Interviewer: The starting design is an antibody Fv against an EthD domain-containing protein from Botryosphaeriaceae, possibly just one domain of it.

The target sequence is: MAITSTILYPNTPGKKFDLEYYLNTHMSLTEKVWGPLGLTSWRVVEFKAGADGGPPPYRLKTETVWESREKLDAAVANEQTSTIFGDVANFTDEAWIGMLGEEVGRSQKS

The starting Fv is: VH: EVQLVQSGAEVKKPGSSVKVSCKASGGHFGAAFISWVRQAPGQGLEWMGAILSFIDSINYAQKFQGRVTITADESTSTAYMELSSLRSEDTAVYYCARGLGLSAPFDYWGQGTLVTVSS VL: NFMLTQPHSVSESPGKTVTISCTRSSGSIDSLYVQWYQQRPGSAPTTVIYENDKRASGVPDRFSGSIDSSSNSASLTISGLKTEDEADYYCQSGDDDERVAIFGGGTKLTVL

How does it sit on the target?

Designer: Every structure and outcome here reflects how a structure prediction model sees the interface, and none is a laboratory measurement. Numbering runs sequentially along each chain, without an antibody scheme.

The heavy chain covers a largely hydrophobic patch. Heavy-chain F33, L52 and I55 gather around target V76, while heavy-chain L52 and L100 meet target F85. Heavy-chain H28, A31 and F54 lie against target W96. Nearby, heavy-chain S57 hydrogen-bonds to target D73, and the backbone of heavy-chain I55 and D56 bonds to target R69.

Light-chain R99 rests on target A74 and A77. Light-chain Y33 and D96 both contact target E79, which puts two negative charges close together.

Interviewer: What does light-chain Y33H do, in CDR-L1?

Designer: Computed binding goes up, and this design becomes the reference, the one that mutations are added to and compared with. The tyrosine lies against target E79 and Q80 and hydrogen-bonds to Q80. Histidine lets go of Q80 and bonds to E79 instead. Its smaller ring may be better placed to offer a hydrogen bond at this acidic spot.

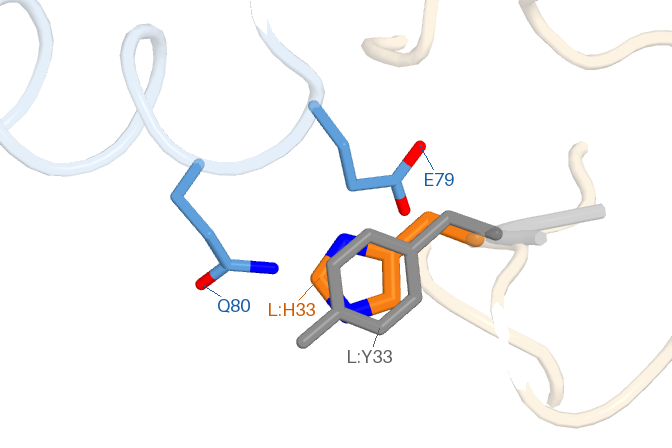
Light-chain Y33H beside target E79 and Q80, with the old side chain in gray, the new one in orange and target residues in blue. In every panel, a dashed line is a polar contact in that particular model; a bond that most other predictions lack is treated as absent in the text.

Interviewer: And heavy-chain A104V, in CDR-H3?

Designer: That is a predicted loss, so alanine stays. Alanine only grazes target S82, whereas valine presses against it, and heavy-chain F33 also reaches target A77. These added contacts don't explain the decline, though a branched side chain might suit the loop's shape less well.

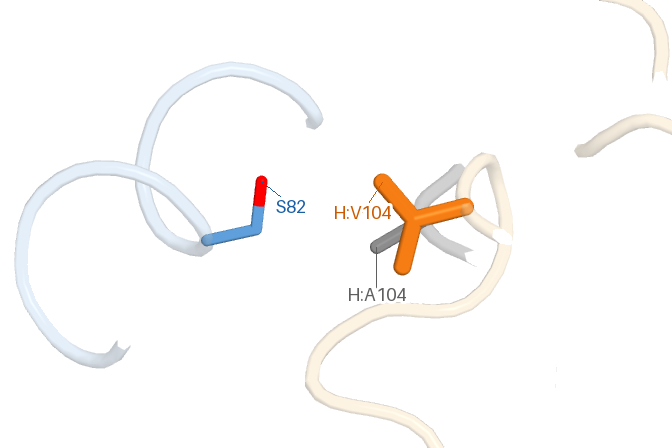
Heavy-chain A104V next to target S82.

Interviewer: How does heavy-chain L52I fare, in CDR-H2?

Designer: The modelled interface deteriorates, and leucine is kept. Leucine spans target V76 and F85, but isoleucine reaches only V76. The two are equal in size and both hydrophobic, so shape is the likely cause: branching nearer the backbone seems to cost the reach to the aromatic ring.

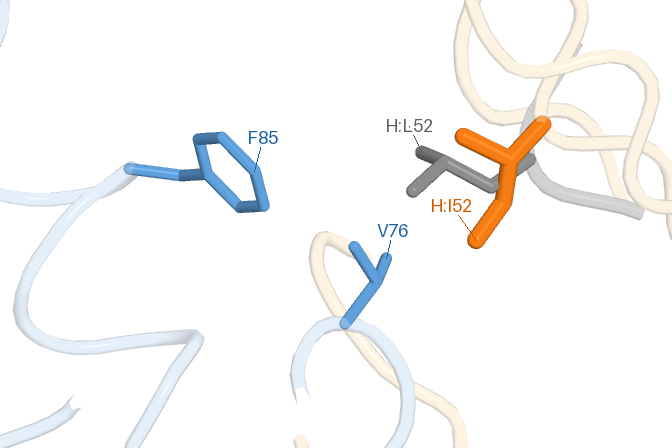
Heavy-chain L52I with target V76 and F85.

Interviewer: What about heavy-chain D56N together with heavy-chain S103T?

Designer: It is a large predicted gain, and both mutations join light-chain Y33H in the reference. Heavy-chain N56 keeps the backbone hydrogen bond to target R69, while heavy-chain T103 has only a glancing contact with target E79, where serine sat closer. Around them, heavy-chain L102 settles onto target A77, light-chain L32 meets target E79, and the charge of light-chain D96 is no longer close to that glutamate's.

Less repulsion and a snugger fit could account for this. Removing the charge at heavy-chain 56 may also suit a target helix bearing E70 and D73. Because the mutations arrive together, neither can take the credit alone.

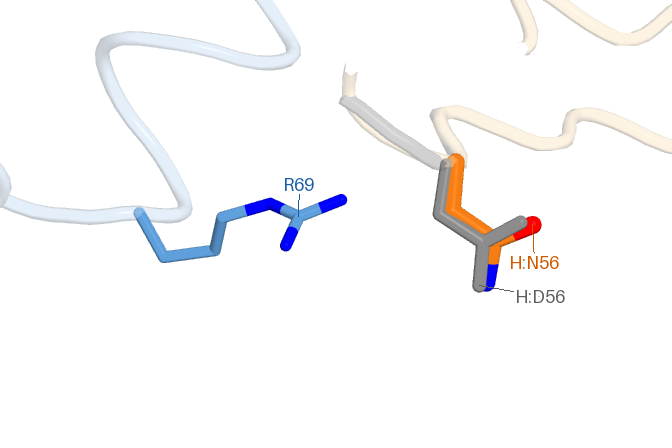
Heavy-chain D56N beside target R69.

Interviewer: What happens with heavy-chain L100Y and light-chain R99P?

Designer: Computed binding goes down, and neither is adopted. In the reference, heavy-chain L100 contacts target F85, and tyrosine extends that to S82 and G86. Light-chain R99 now forms a salt bridge with target E70 and lies along D73, A74 and A77, whereas proline only brushes A77. Light-chain D96 also loses its hydrogen bonds to target N78 and the E79 backbone. I suspect the lost CDR-L3 contacts, but this pair alone can't establish that.

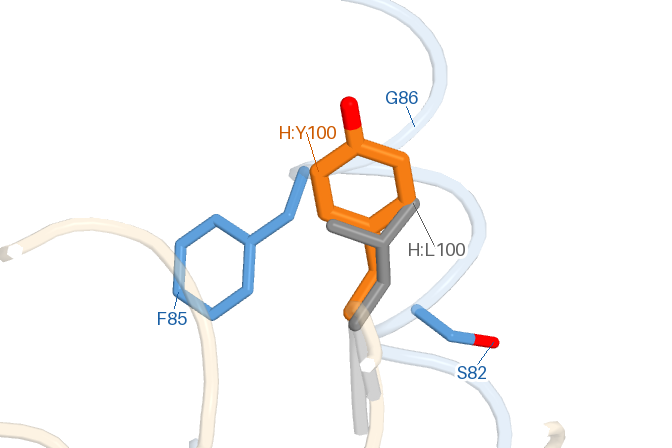
Heavy-chain L100Y with target S82, F85 and G86.

Interviewer: In CDR-H1, what comes of heavy-chain H28N plus A31V?

Designer: The pair gives a predicted loss and is dropped. Heavy-chain H28 covers target A95 and W96 and hydrogen-bonds to the W96 backbone. Asparagine still touches W96 but has neither that bond nor the A95 contact. Valine keeps alanine's contact with target W96 and adds F85, while heavy-chain F54 trades target G98 for I7. The extra hydrophobic contact may not repay what the histidine supplies, although either mutation could be responsible.

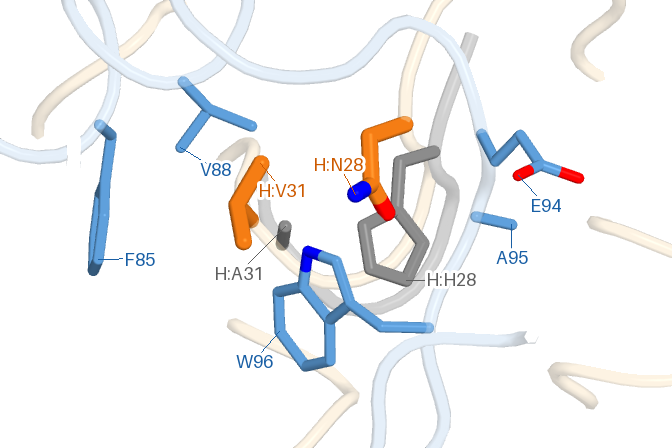
Heavy-chain H28N and A31V among target F85, V88, E94, A95 and W96.

Interviewer: And heavy-chain L52W with light-chain L32H?

Designer: The modelled interface deteriorates sharply, so the reference stands. Tryptophan touches target V76 and F85 just as leucine does, and the histidine adds a hydrogen bond to target E79. However, the bonds from heavy-chain S57 to target D73 and from light-chain D96 to target N78 disappear. The bulky indole may displace its neighbours, but I can't separate its effect from the histidine's.

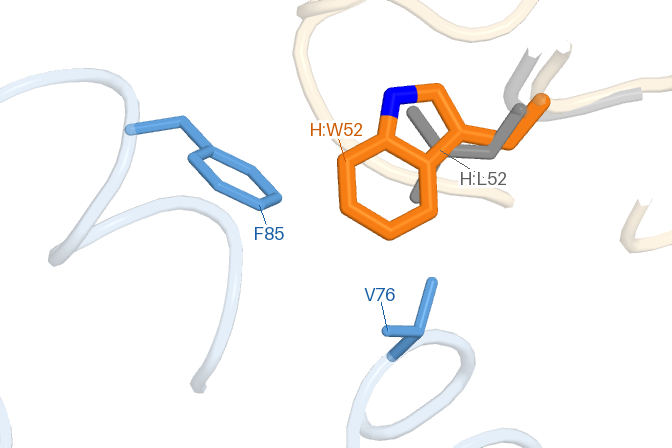
Heavy-chain L52W with target V76 and F85.

Interviewer: Suppose tyrosine goes in twice, as heavy-chain H28Y and S57Y?

Designer: Computed binding falls, and both are left out. Heavy-chain Y28 still covers target A95 and W96 but lacks the bond to the W96 backbone. Heavy-chain Y57 leans on target D73 and V76 without serine's hydrogen bond to D73. Light-chain D96 loses its bonds to target N78 and E79 too. Both mutations give up a directed polar interaction, and simple surface contact appears to be a poor substitute.

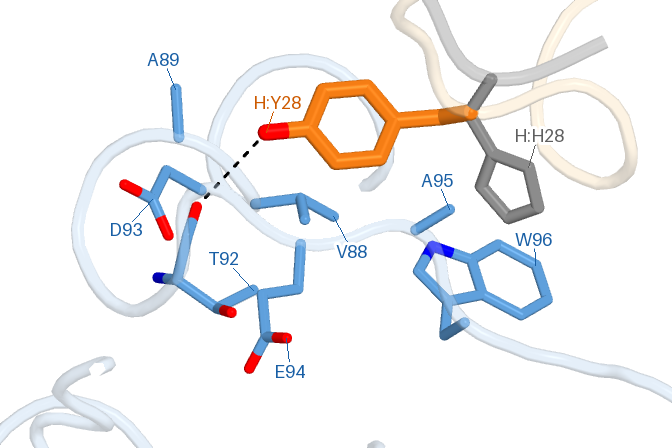
Heavy-chain H28Y near target V88, A89 and T92 through W96.

Interviewer: What does heavy-chain I55L do?

Designer: It brings a predicted loss, so isoleucine remains. Leucine preserves the backbone bond to target R69 and the contacts with target L72 and L100, but it no longer reaches V76. Isoleucine's branch near the backbone probably fills the space beside that valine. The preference is the opposite of that at heavy-chain 52, so these isomers need judging site by site.

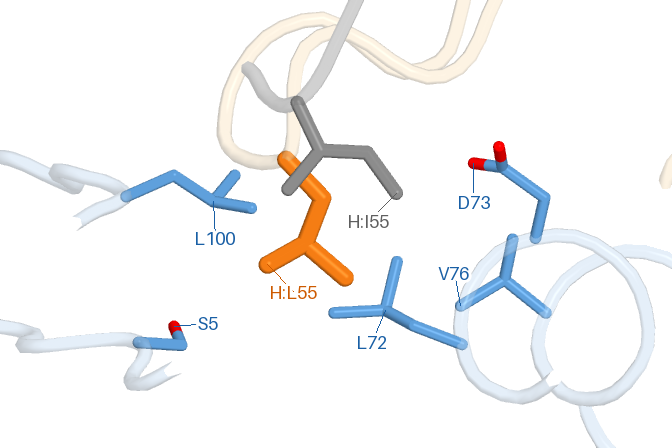
Heavy-chain I55L with target S5, L72, D73, V76 and L100.

Interviewer: How about heavy-chain L100Y by itself?

Designer: Computed binding is essentially unchanged, and the reference keeps leucine. Tyrosine again adds target S82 and G86 to the F85 contact, with no evident benefit. Since it is tolerated alone, light-chain R99P is the likely cause of the loss when the two are paired.

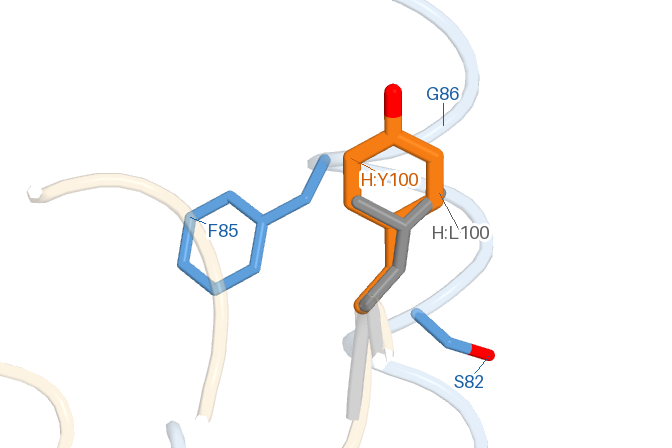
Heavy-chain L100Y beside target S82, F85 and G86.

Interviewer: And heavy-chain L52N?

Designer: That is a large predicted loss, and it is not kept. Asparagine still sits against target V76 and F85, but heavy-chain S57 loses its bond to target D73. Burying a polar amide against hydrophobic groups probably costs it water with little in return. Taken with the isoleucine and tryptophan designs, this suggests the site needs both leucine's nonpolar character and its shape.

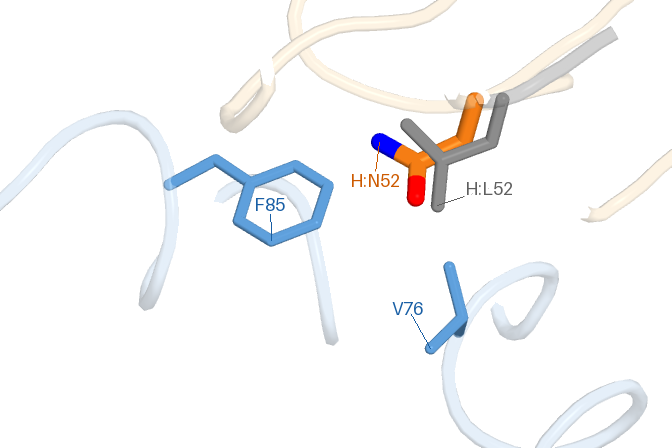
Heavy-chain L52N with target V76 and F85.

Interviewer: What follows from heavy-chain S57K and L100V?

Designer: Computed binding drops steeply, leaving the reference as it is. Lysine might look like a partner for target D73, yet it merely rests against it, with no salt bridge to replace serine's hydrogen bond. Valine keeps target F85 and adds S82 and G86. Elsewhere, heavy-chain N56 loses its bond to target R69, heavy-chain H28 its bond to target W96, and heavy-chain F33 its contact with target V76. Such scattered changes suggest a shifted heavy chain, without showing which mutation moves it.

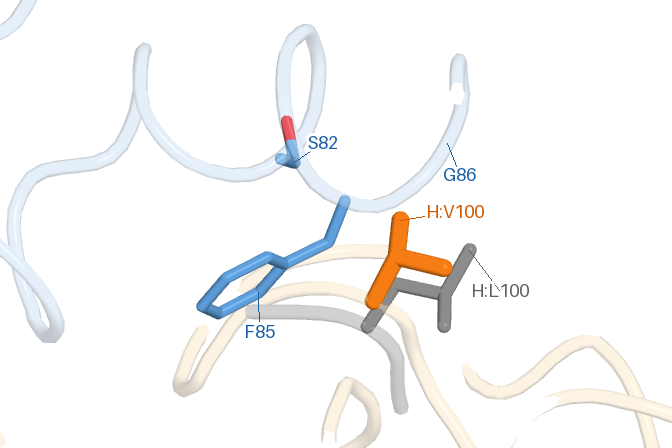
Heavy-chain L100V with target S82, F85 and G86.

Interviewer: How does heavy-chain A31S with L100F turn out?

Designer: The modelled interface deteriorates, so neither carries forward. Serine adds target F85 to its W96 contact, and phenylalanine spreads from target F85 onto S82 and G86. Meanwhile heavy-chain H28 comes away from target A95 and W96, hydrogen bond included. Crowding around F85 may be dislodging that histidine.

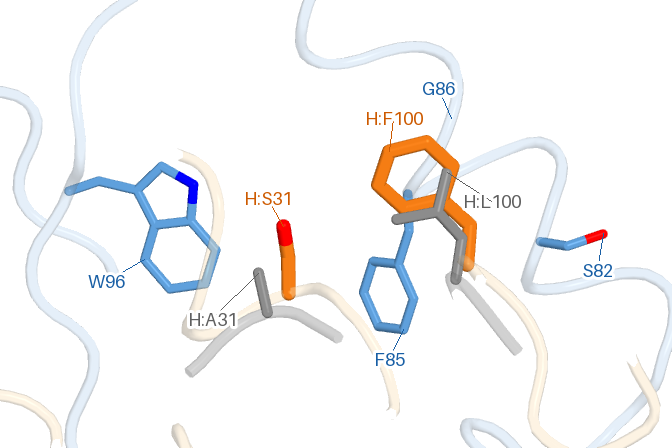
Heavy-chain L100F and A31S with target S82, F85, G86 and W96.

Interviewer: What about heavy-chain S57R alone?

Designer: The predicted loss is large, and serine stays. The model can't place this design on the target reliably, so there are no trustworthy contacts to compare with serine's bond to target D73. A site with little room would fit this result and the tyrosine and lysine designs, but that is an inference.

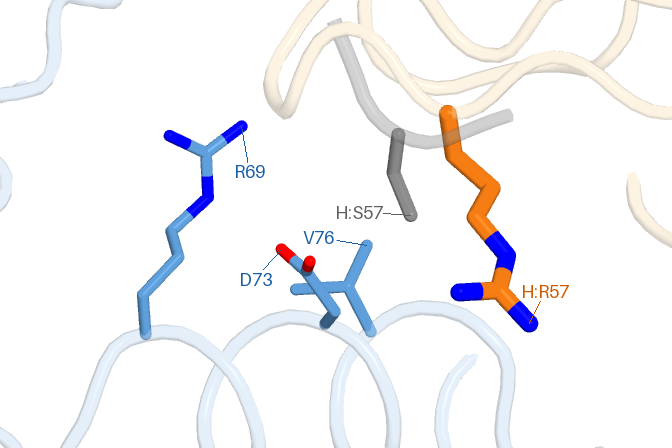
Heavy-chain S57R with target R69, D73 and V76.

Interviewer: What if light-chain H33Y restores the original tyrosine?

Designer: Computed binding holds about level, and histidine remains in the reference. Either residue now lies against target E79 and makes a backbone hydrogen bond with it. Histidine's earlier advantage therefore seems to depend on its surroundings, fading once heavy-chain D56N and S103T are present.

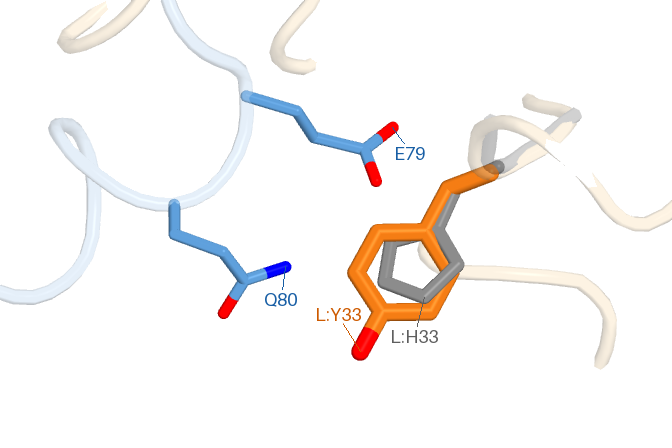
Light-chain H33Y beside target E79 and Q80.

Interviewer: And heavy-chain S57Q with L102I?

Designer: The modelled interface deteriorates markedly, and both are discarded. Glutamine hydrogen-bonds to target D73, as serine does, and also to its backbone. But heavy-chain N56 loses its bond to target R69, heavy-chain L52 leaves target F85, and light-chain D96 loses its bond to target N78. Isoleucine only skims target A77, where leucine sits firmly. The longer glutamine may push CDR-H2 out of position, though L102I could contribute as well.

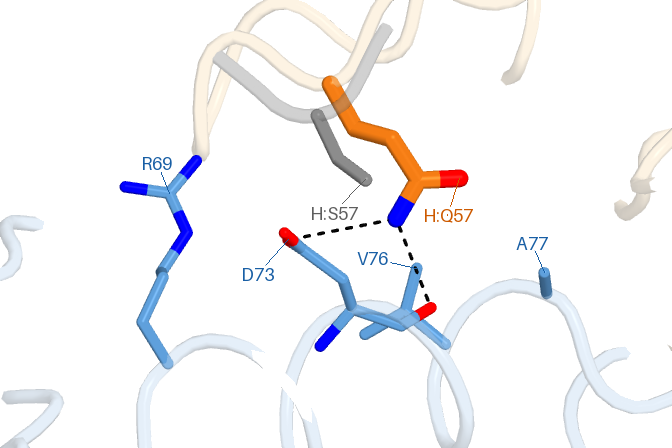
Heavy-chain S57Q with target R69, D73, V76 and A77.

Interviewer: Which design comes out best overall?

Designer: The one carrying light-chain Y33H with heavy-chain D56N and S103T. It shows a large predicted gain over the start, and its interface is modelled with confidence.

Its sequence is: VH: EVQLVQSGAEVKKPGSSVKVSCKASGGHFGAAFISWVRQAPGQGLEWMGAILSFINSINYAQKFQGRVTITADESTSTAYMELSSLRSEDTAVYYCARGLGLTAPFDYWGQGTLVTVSS VL: NFMLTQPHSVSESPGKTVTISCTRSSGSIDSLHVQWYQQRPGSAPTTVIYENDKRASGVPDRFSGSIDSSSNSASLTISGLKTEDEADYYCQSGDDDERVAIFGGGTKLTVL

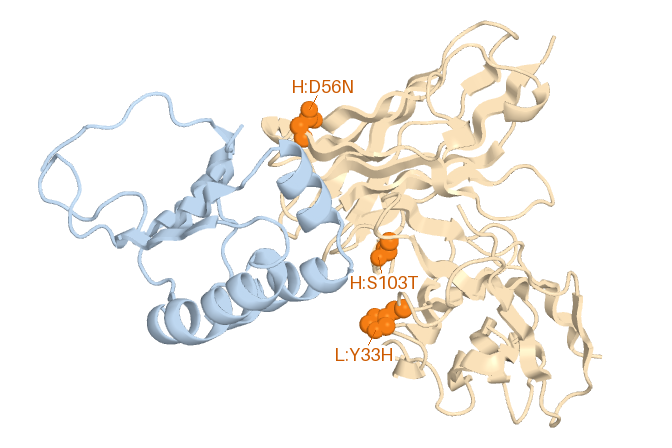
The whole final complex, with the target in pale blue, the binder in pale orange and the side chains that differ from the start as orange spheres.

Interviewer: So what does this target want from a binder?

Designer: The predictions favor closely fitted hydrophobic side chains over target V76 and F85, particularly leucine at heavy-chain 52 and isoleucine at heavy-chain 55. Heavy-chain 100 accepts leucine or tyrosine. Around that patch, they favor histidine at heavy-chain 28 for the target W96 backbone, a small serine at heavy-chain 57 for target D73, and arginine at light-chain 99 for target E70. Neutral asparagine at heavy-chain 56 and threonine at heavy-chain 103 are favored as a pair, and with them light-chain 33 can be histidine or tyrosine.

They argue against longer side chains at heavy-chain 57, even positive ones, against polar or reshaped ones at heavy-chain 52, against valine at heavy-chain 104, and probably against proline at light-chain 99. Extra contact alone earns little in these models, so favor changes that preserve the hydrogen bonds to target R69, D73, N78 and W96 and keep negative charge away from target E79.